Researcher: The target is methylated-DNA--protein-cysteine methyltransferase from the Terrabacteria group: MKELGYYDSPLGRITIASENGSITGLWFDGQKYDRAGLQEYREYDSDVILETEKWLDVYFSGNDPGKIPPVSFEGTAFQKDVWKMLCAIPYGSLMTYGEIAEKLGRKKAAQAVGNAVGHNPVSILIPCHRVIGSDGSLTGYAGGTERKRELLALEKSTKMCNV

The starting minibinder is: SMSLEEEVARLVNEPNDDFESILRGIAELDALDRKVRASDLSEETKEDLLDEIYGKLDELLDAEDEIQRAERRRRQ

Backbone model:
């Protein structure tokens, strides 16, 4: 039985799911794949949901919250490889779909990477908004181009990113 | 015994026109991904086969999600 909680963000209401002490979902209301795979749940602010809400408070204040709360996700082996790679993109940094594909040893897989990125079940904590097209385009974010732009603007505070 | 190239072609060309076959296709392609990666095929051949696998997986994953979203709407 998953636990479900809600968080009011500047970019819209967020639904947070947890199970067994880990976050299993994080979705903006009405995003593509909203609540994908969610079946049985109860509304209950688990300890990890409360931890995540505090993490989000820091994040939406324009600061790097640091280490994400525990996350657990299901998917194909390729999806999980992509999502783990996303977790390594630092706050305020970007990667292209092609760069992710290349780091996975899959130089022709940029489209498949894009589809896996779009299926990310835990928005923000798994930072799919930090992936862009090689031309700088912001397509492919399940939360929509406007939310992606806002998340990136939030992370682009005055602090300069070193290498 | 069927070669990995033949296995990939078979699964990629599967029509998968009901929910059960979509789920089965996802599971089979996921397993085939691991077999191709673990094989002694050249890196170029592995890359080509994995590209085909992921193209089909993308189609099936989107189809799965569409069916699940339709089911959720029906309950509302």
């Amino acid at each position: 039985m998953k636990e479900l909680g809600y968080y009011d963000s500047p970019l819209g209401r967020i639904t947070i799911a947890s199970e067994n002490g880990s976050i299993t979902g994080l979705w903006f209301d009405g995003q593509k794949y909203d609540r994908a795979g969610l079946q049985e749940y109860r509304e209950y602010d688990s300890d990890v949901i409360l931890e995540t809400e505090k993490w989000l408070d820091v994040y939406f204040s324009g600061n790097d919250p640091g280490k994400i709360p525990p996350v657990s996700f299901e998917g194909t082996a390729f999806q999980k490889d992509v999502w783990k790679m996303l977790c390594a993109i630092p706050y305020g940094s970007l990667m292209t779909y092609g760069e992710i594909a290349e780091k996975l040893g899959r130089k022709k897989a940029a489209q498949a990477v894009g589809n896996a990125v779009g299926h990310n079940p835990v928005s923000i904590l798994i930072p799919c908004h930090r992936v862009i097209g090689s031309d700088g385009s912001l397509t492919g974010y399940a939360g929509g181009t406007e939310r992606k732009r806002e998340l990136l603007a939030l992370e682009k505070s005055t602090k300069m990113c070193n290498v | 015994s069927m070669s990995l190239e033949e296995e990939v072609a078979r699964l990629v060309n599967e029509p998968n026109d009901d929910f059960e076959s979509i789920l089965r296709g996802i599971a089979e392609l996921d397993a085939l991904d691991r077999k191709v990666r673990a094989s002694d095929l050249s890196e170029e051949t592995k890359e080509d086969l994995l590209d085909e696998i992921y193209g089909k997986l993308d189609e099936l994953l989107d189809a799965e999600d569409e069916i699940q979203r339709a089911e959720r709407r029906r309950r509302q």

Modeller: Every structure and binding effect discussed here is predicted by computation, not measured.

Researcher: What happens on swapping the binder's tyrosine 54 to aspartate, in helix 3?

Modeller: The mutant scores far below the starting design, which remains our reference. Tyr54 rests against the target's Phe78, Arg106 and Ala112 and hydrogen-bonds to that arginine. With aspartate, the binder cannot be placed reliably. A short, charged side chain probably cannot cover this partly nonpolar patch.

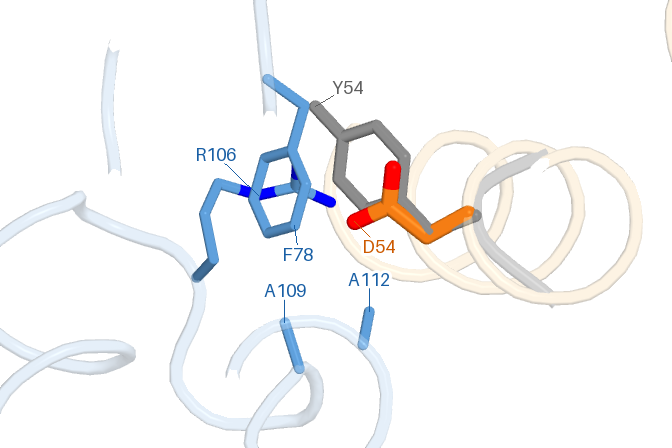
Tyrosine 54 to aspartate, overlaid on the reference pose, with the old side chain gray, the new one orange and target Phe78, Arg106 and Ala112 blue. Dashes in these pictures mark polar contacts in a single prediction; the text goes by what most predictions agree on, which may be fewer bonds.

Researcher: And aspartate 58 to serine, a turn further along?

Modeller: The predicted effect is strongly positive, and this mutant becomes the reference. Serine still touches the target's Asn115 but gives up aspartate's hydrogen bond to it, while binder Asp62 gains one. Binder Tyr54 loses its hydrogen bond to target Arg106, as does binder Arg72 to the backbone of target Arg35. A small, neutral neighbor may let Asp62 settle into a better position.

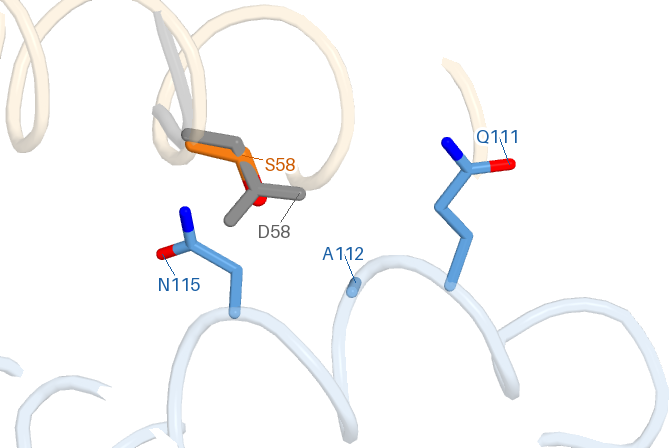
Aspartate 58 to serine, beside target Gln111, Ala112 and Asn115.

Researcher: With Ser58 in place, what about glutamine 68 to glutamate, later in helix 3?

Modeller: It scores about level with the reference and is not kept. Glutamine grazes the target's Gly37, whereas glutamate hydrogen-bonds to its backbone, and binder Leu57 gains contact with target Thr76. The cost of drawing a charge out of water may offset these gains.

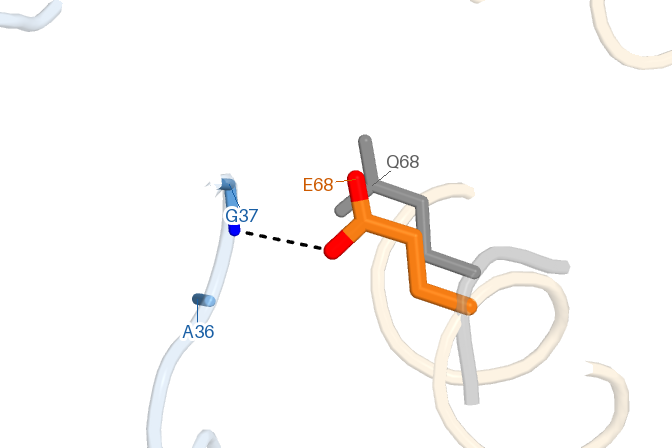
Glutamine 68 to glutamate, near target Ala36 and Gly37.

Researcher: In helix 2, how does aspartate 33 to glycine fare?

Modeller: The calculation strongly disfavors it. Asp33 only brushes the target's Ala77 and Phe78, yet the mutant has no dependable docking arrangement. Those contacts do not explain the loss, though glycine's flexibility could weaken the helix.

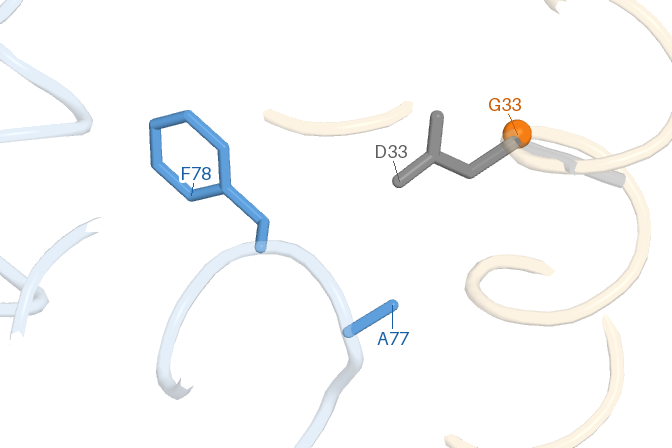
Aspartate 33 to glycine, overlaid on the reference pose by target Ala77 and Phe78.

Researcher: Back in helix 3, what does aspartate 62 to lysine do?

Modeller: Its predicted effect is strongly negative. Asp62 hydrogen-bonds to the target's Tyr33, Asn115 and His119, and with lysine the binder's placement becomes uncertain. Lysine is longer, positive and unable to accept hydrogen bonds, so it probably cannot serve the same partners.

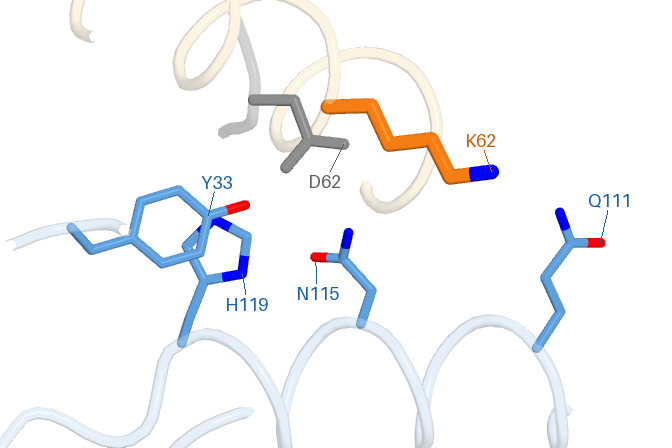
Aspartate 62 to lysine, among target Tyr33, Asn115 and His119.

Researcher: And aspartate 62 to glutamate?

Modeller: That also scores far below the reference. The hydrogen bonds disappear, leaving a faint contact with target Asn115. Since glutamate keeps the charge and adds just one methylene, this polar site appears to need aspartate's particular reach.

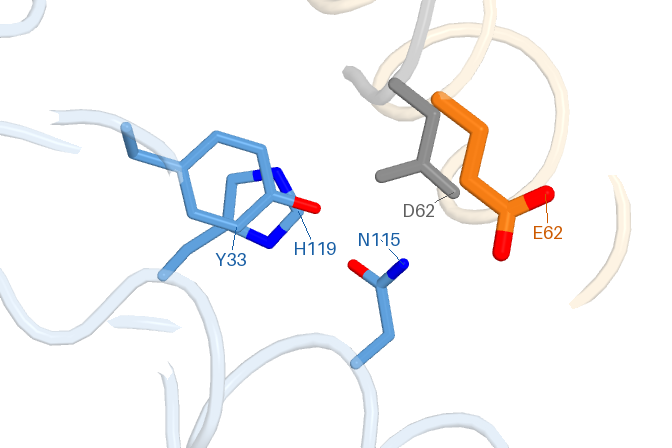
Aspartate 62 to glutamate, with target Tyr33, Asn115 and His119.

Researcher: What comes of isoleucine 26 to serine, in helix 2?

Modeller: It is heavily disfavored by the calculation. Ile26 scarcely reaches target Thr76, but with serine no convincing complex emerges. So light a contact explains little, and isoleucine may instead be supporting the binder's own fold.

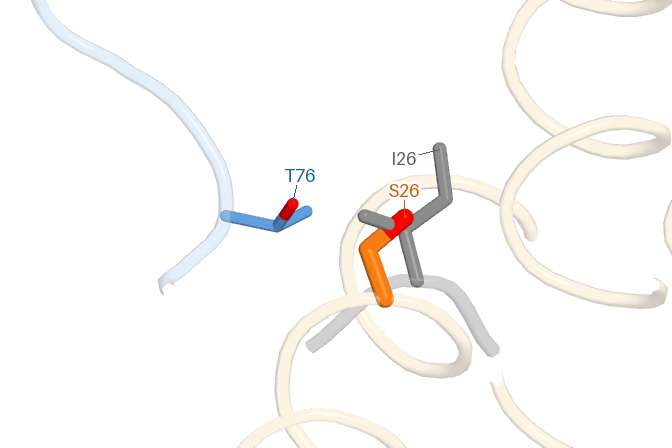
Isoleucine 26 to serine, overlaid on the reference pose near target Thr76.

Researcher: How about glutamate 47 to arginine, early in helix 3?

Modeller: The mutant scores far below the reference. Glutamate skims the target's Gly105 and Lys108, while arginine skims its Gly105 and Arg106. This target loop is rich in positive charge, so repulsion is a plausible cause.

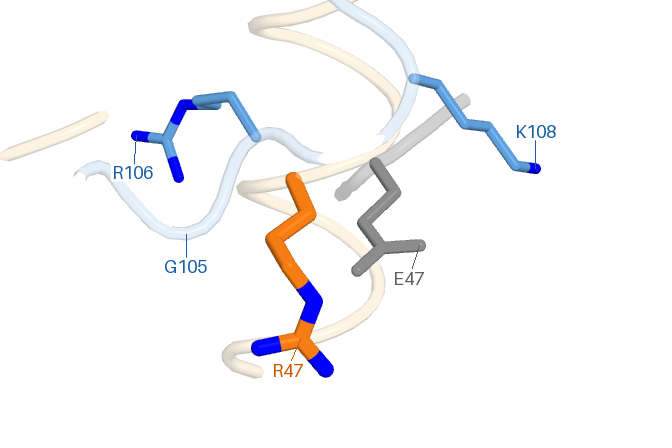
Glutamate 47 to arginine, facing target Gly105, Arg106 and Lys108.

Researcher: What does tyrosine 54 to isoleucine give?

Modeller: A large negative predicted effect. Isoleucine still meets the target's Phe78, Arg106 and Ala112. Elsewhere, binder Asp65 gains a hydrogen bond to target His119, and binder Arg72 loses its bond to the backbone of target Asp34. Together with the aspartate mutant, this suggests that the patch prefers a broad aromatic ring, and that being nonpolar is not enough.

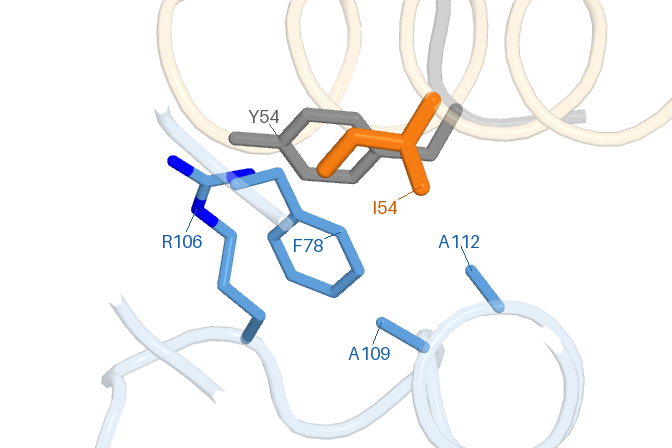
Tyrosine 54 to isoleucine, against target Phe78, Arg106 and Ala112.

Researcher: And leucine 61 to tyrosine, in the same helix?

Modeller: The calculation disfavors it by a wide margin. Leu61 sits against target Gln79, whereas the tyrosine mutant finds no trustworthy fit. The larger ring may be too bulky for this spot.

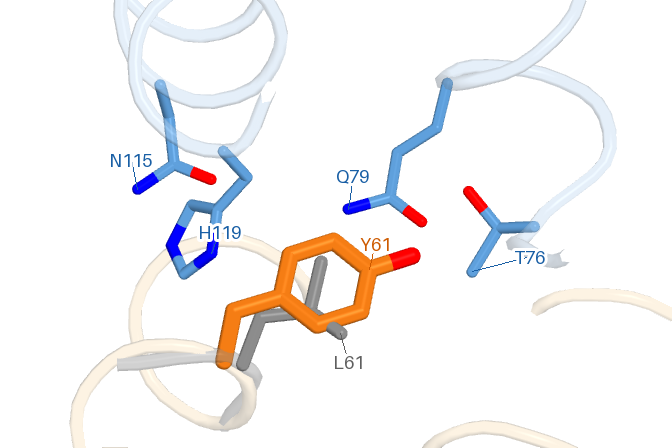
Leucine 61 to tyrosine, overlaid on the reference pose among target Thr76, Gln79, Asn115 and His119.

Researcher: What about aspartate 30 to glutamine, in helix 2?

Modeller: It scores far below the reference. Asp30 lies against the target's Thr76 and hydrogen-bonds to the backbone of its Ala77. With glutamine, the docking is unresolved. A short carboxylate is well suited to accepting a bond from a backbone NH, and a longer, neutral amide may substitute poorly.

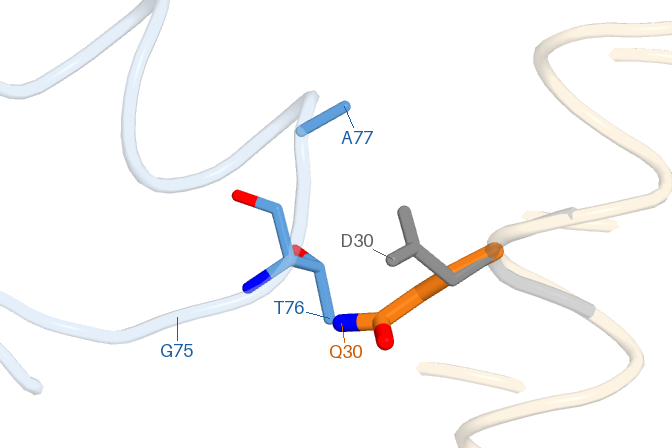
Aspartate 30 to glutamine, overlaid on the reference pose beside target Gly75, Thr76 and Ala77.

Researcher: How does aspartate 65 to glycine fare, in helix 3?

Modeller: The calculation favors it, so the reference now carries both Ser58 and Gly65. Aspartate leans on target Tyr33, which glycine hardly touches, but binder Leu61 gains contact with the target's Thr76 and His119. Removing the side chain may let the helix sit more snugly.

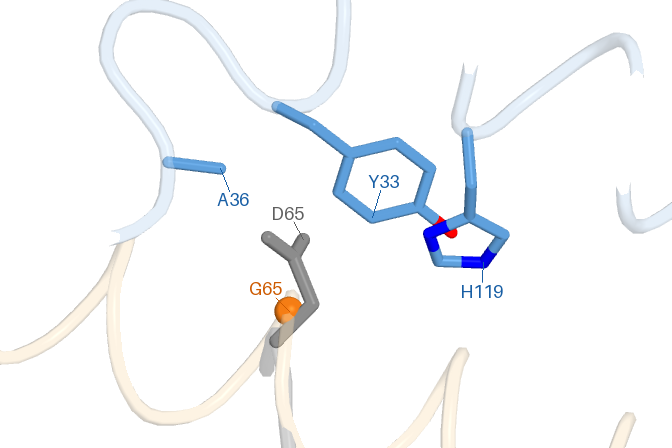
Aspartate 65 to glycine, near target Tyr33, Ala36 and His119.

Researcher: On that reference, what does glutamate 47 to aspartate do?

Modeller: The predicted effect is about neutral, and Glu47 stays. Glutamate here lies against target Arg106, while aspartate forms a salt bridge with it. Either acid seems to suit this positive loop.

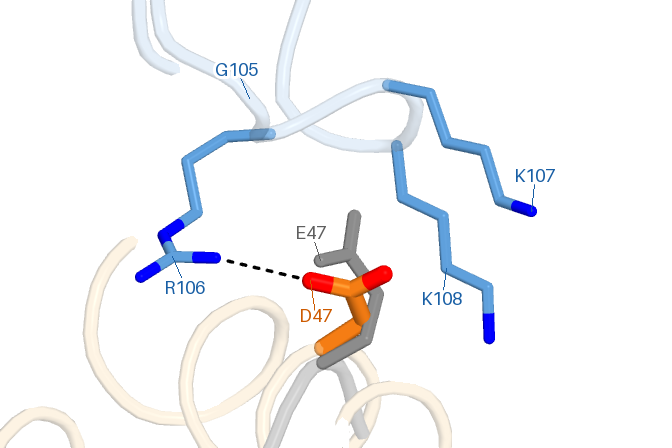
Glutamate 47 to aspartate, facing target Arg106, Lys107 and Lys108.

Researcher: And glutamine 68 to glutamate, now alongside Gly65?

Modeller: Again it scores roughly level, so the swap is not carried forward. Light contact with the target's Ala36 and Gly37 gives way to a hydrogen bond to the Gly37 backbone. An added hydrogen bond need not improve predicted binding.

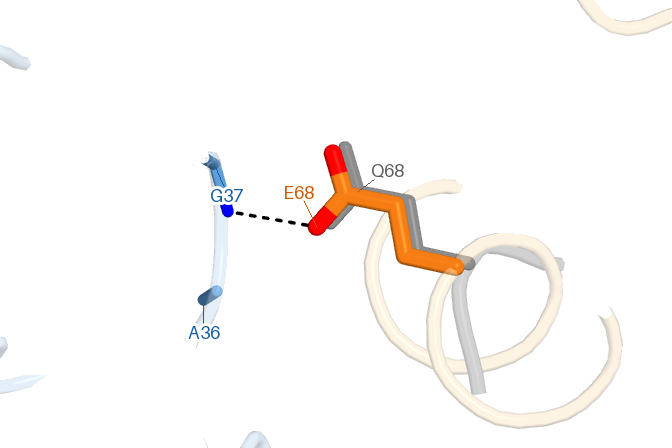
Glutamine 68 to glutamate, beside target Ala36 and Gly37.

Researcher: What happens with aspartate 30 to asparagine?

Modeller: The predicted effect is sharply negative. Aspartate's hold on target Thr76 and the Ala77 backbone is replaced by an uncertain placement of the binder. Asparagine is nearly the same size, so this mutant and the glutamine one both suggest that the charged carboxylate matters.

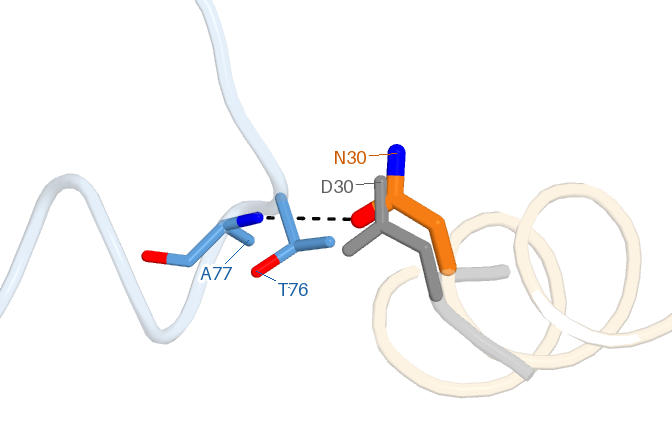
Aspartate 30 to asparagine, with target Thr76 and Ala77.

Researcher: And aspartate 33 to threonine?

Modeller: It scores far below the reference. Aspartate's slight touch on the target's Ala77 and Phe78 is lost, with no lasting contact in its place. Again the contacts explain little. Threonine, like glycine, is a poor helix former and removes a negative charge, and either property could matter.

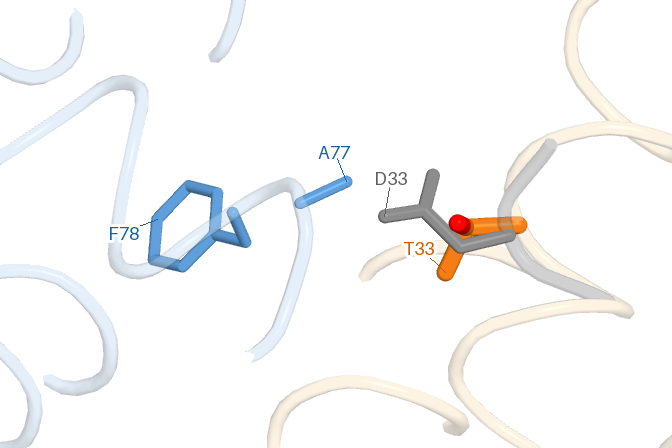
Aspartate 33 to threonine, near target Ala77 and Phe78.

Researcher: Which design is best overall?

Modeller: The one combining aspartate 58 to serine with aspartate 65 to glycine. It scores far above the start, and its interface is predicted with confidence. Its sequence is: SMSLEEEVARLVNEPNDDFESILRGIAELDALDRKVRASDLSEETKEDLLDEIYGKLSELLDAEGEIQRAERRRRQ

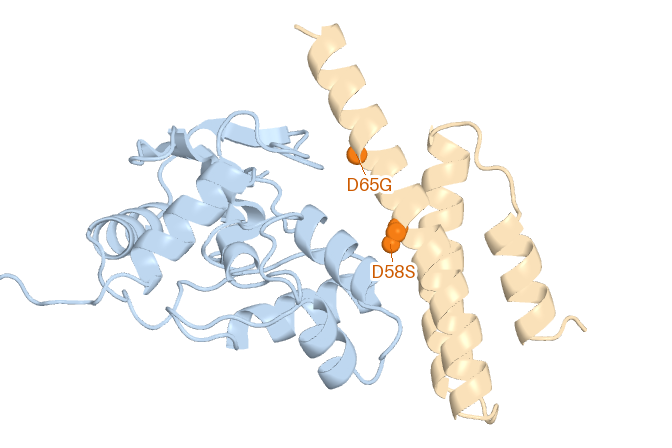
The whole final complex, with the target pale blue, the binder pale orange and the changed positions, Ser58 and Gly65, as orange spheres.

Researcher: What does this target want from a binder, then?

Modeller: The predictions favor an interface built on helices 2 and 3. Binder Asp30 meets the backbone of target Ala77, and binder Asp62 bonds to target Tyr33, Asn115 and His119. Even close relatives of aspartate fare badly at these positions. The binder's aromatic Tyr54 covers target Phe78 and Ala112, while its aliphatic Leu61 fits against target Thr76, Gln79 and His119.

Small, neutral residues are favored at binder positions 58 and 65, and an acid at 47, facing the target's positive loop. Salt bridges from binder Arg37 to target Asp81 and from binder Asp48 to target Lys108 also appear, though no swap tests them.

The predictions argue against positive charge at binder positions 47 and 62, a bulky ring at 61, and losing the ring at 54. They also favor keeping the binder's Ile26 and Asp33, even though both hardly touch the target.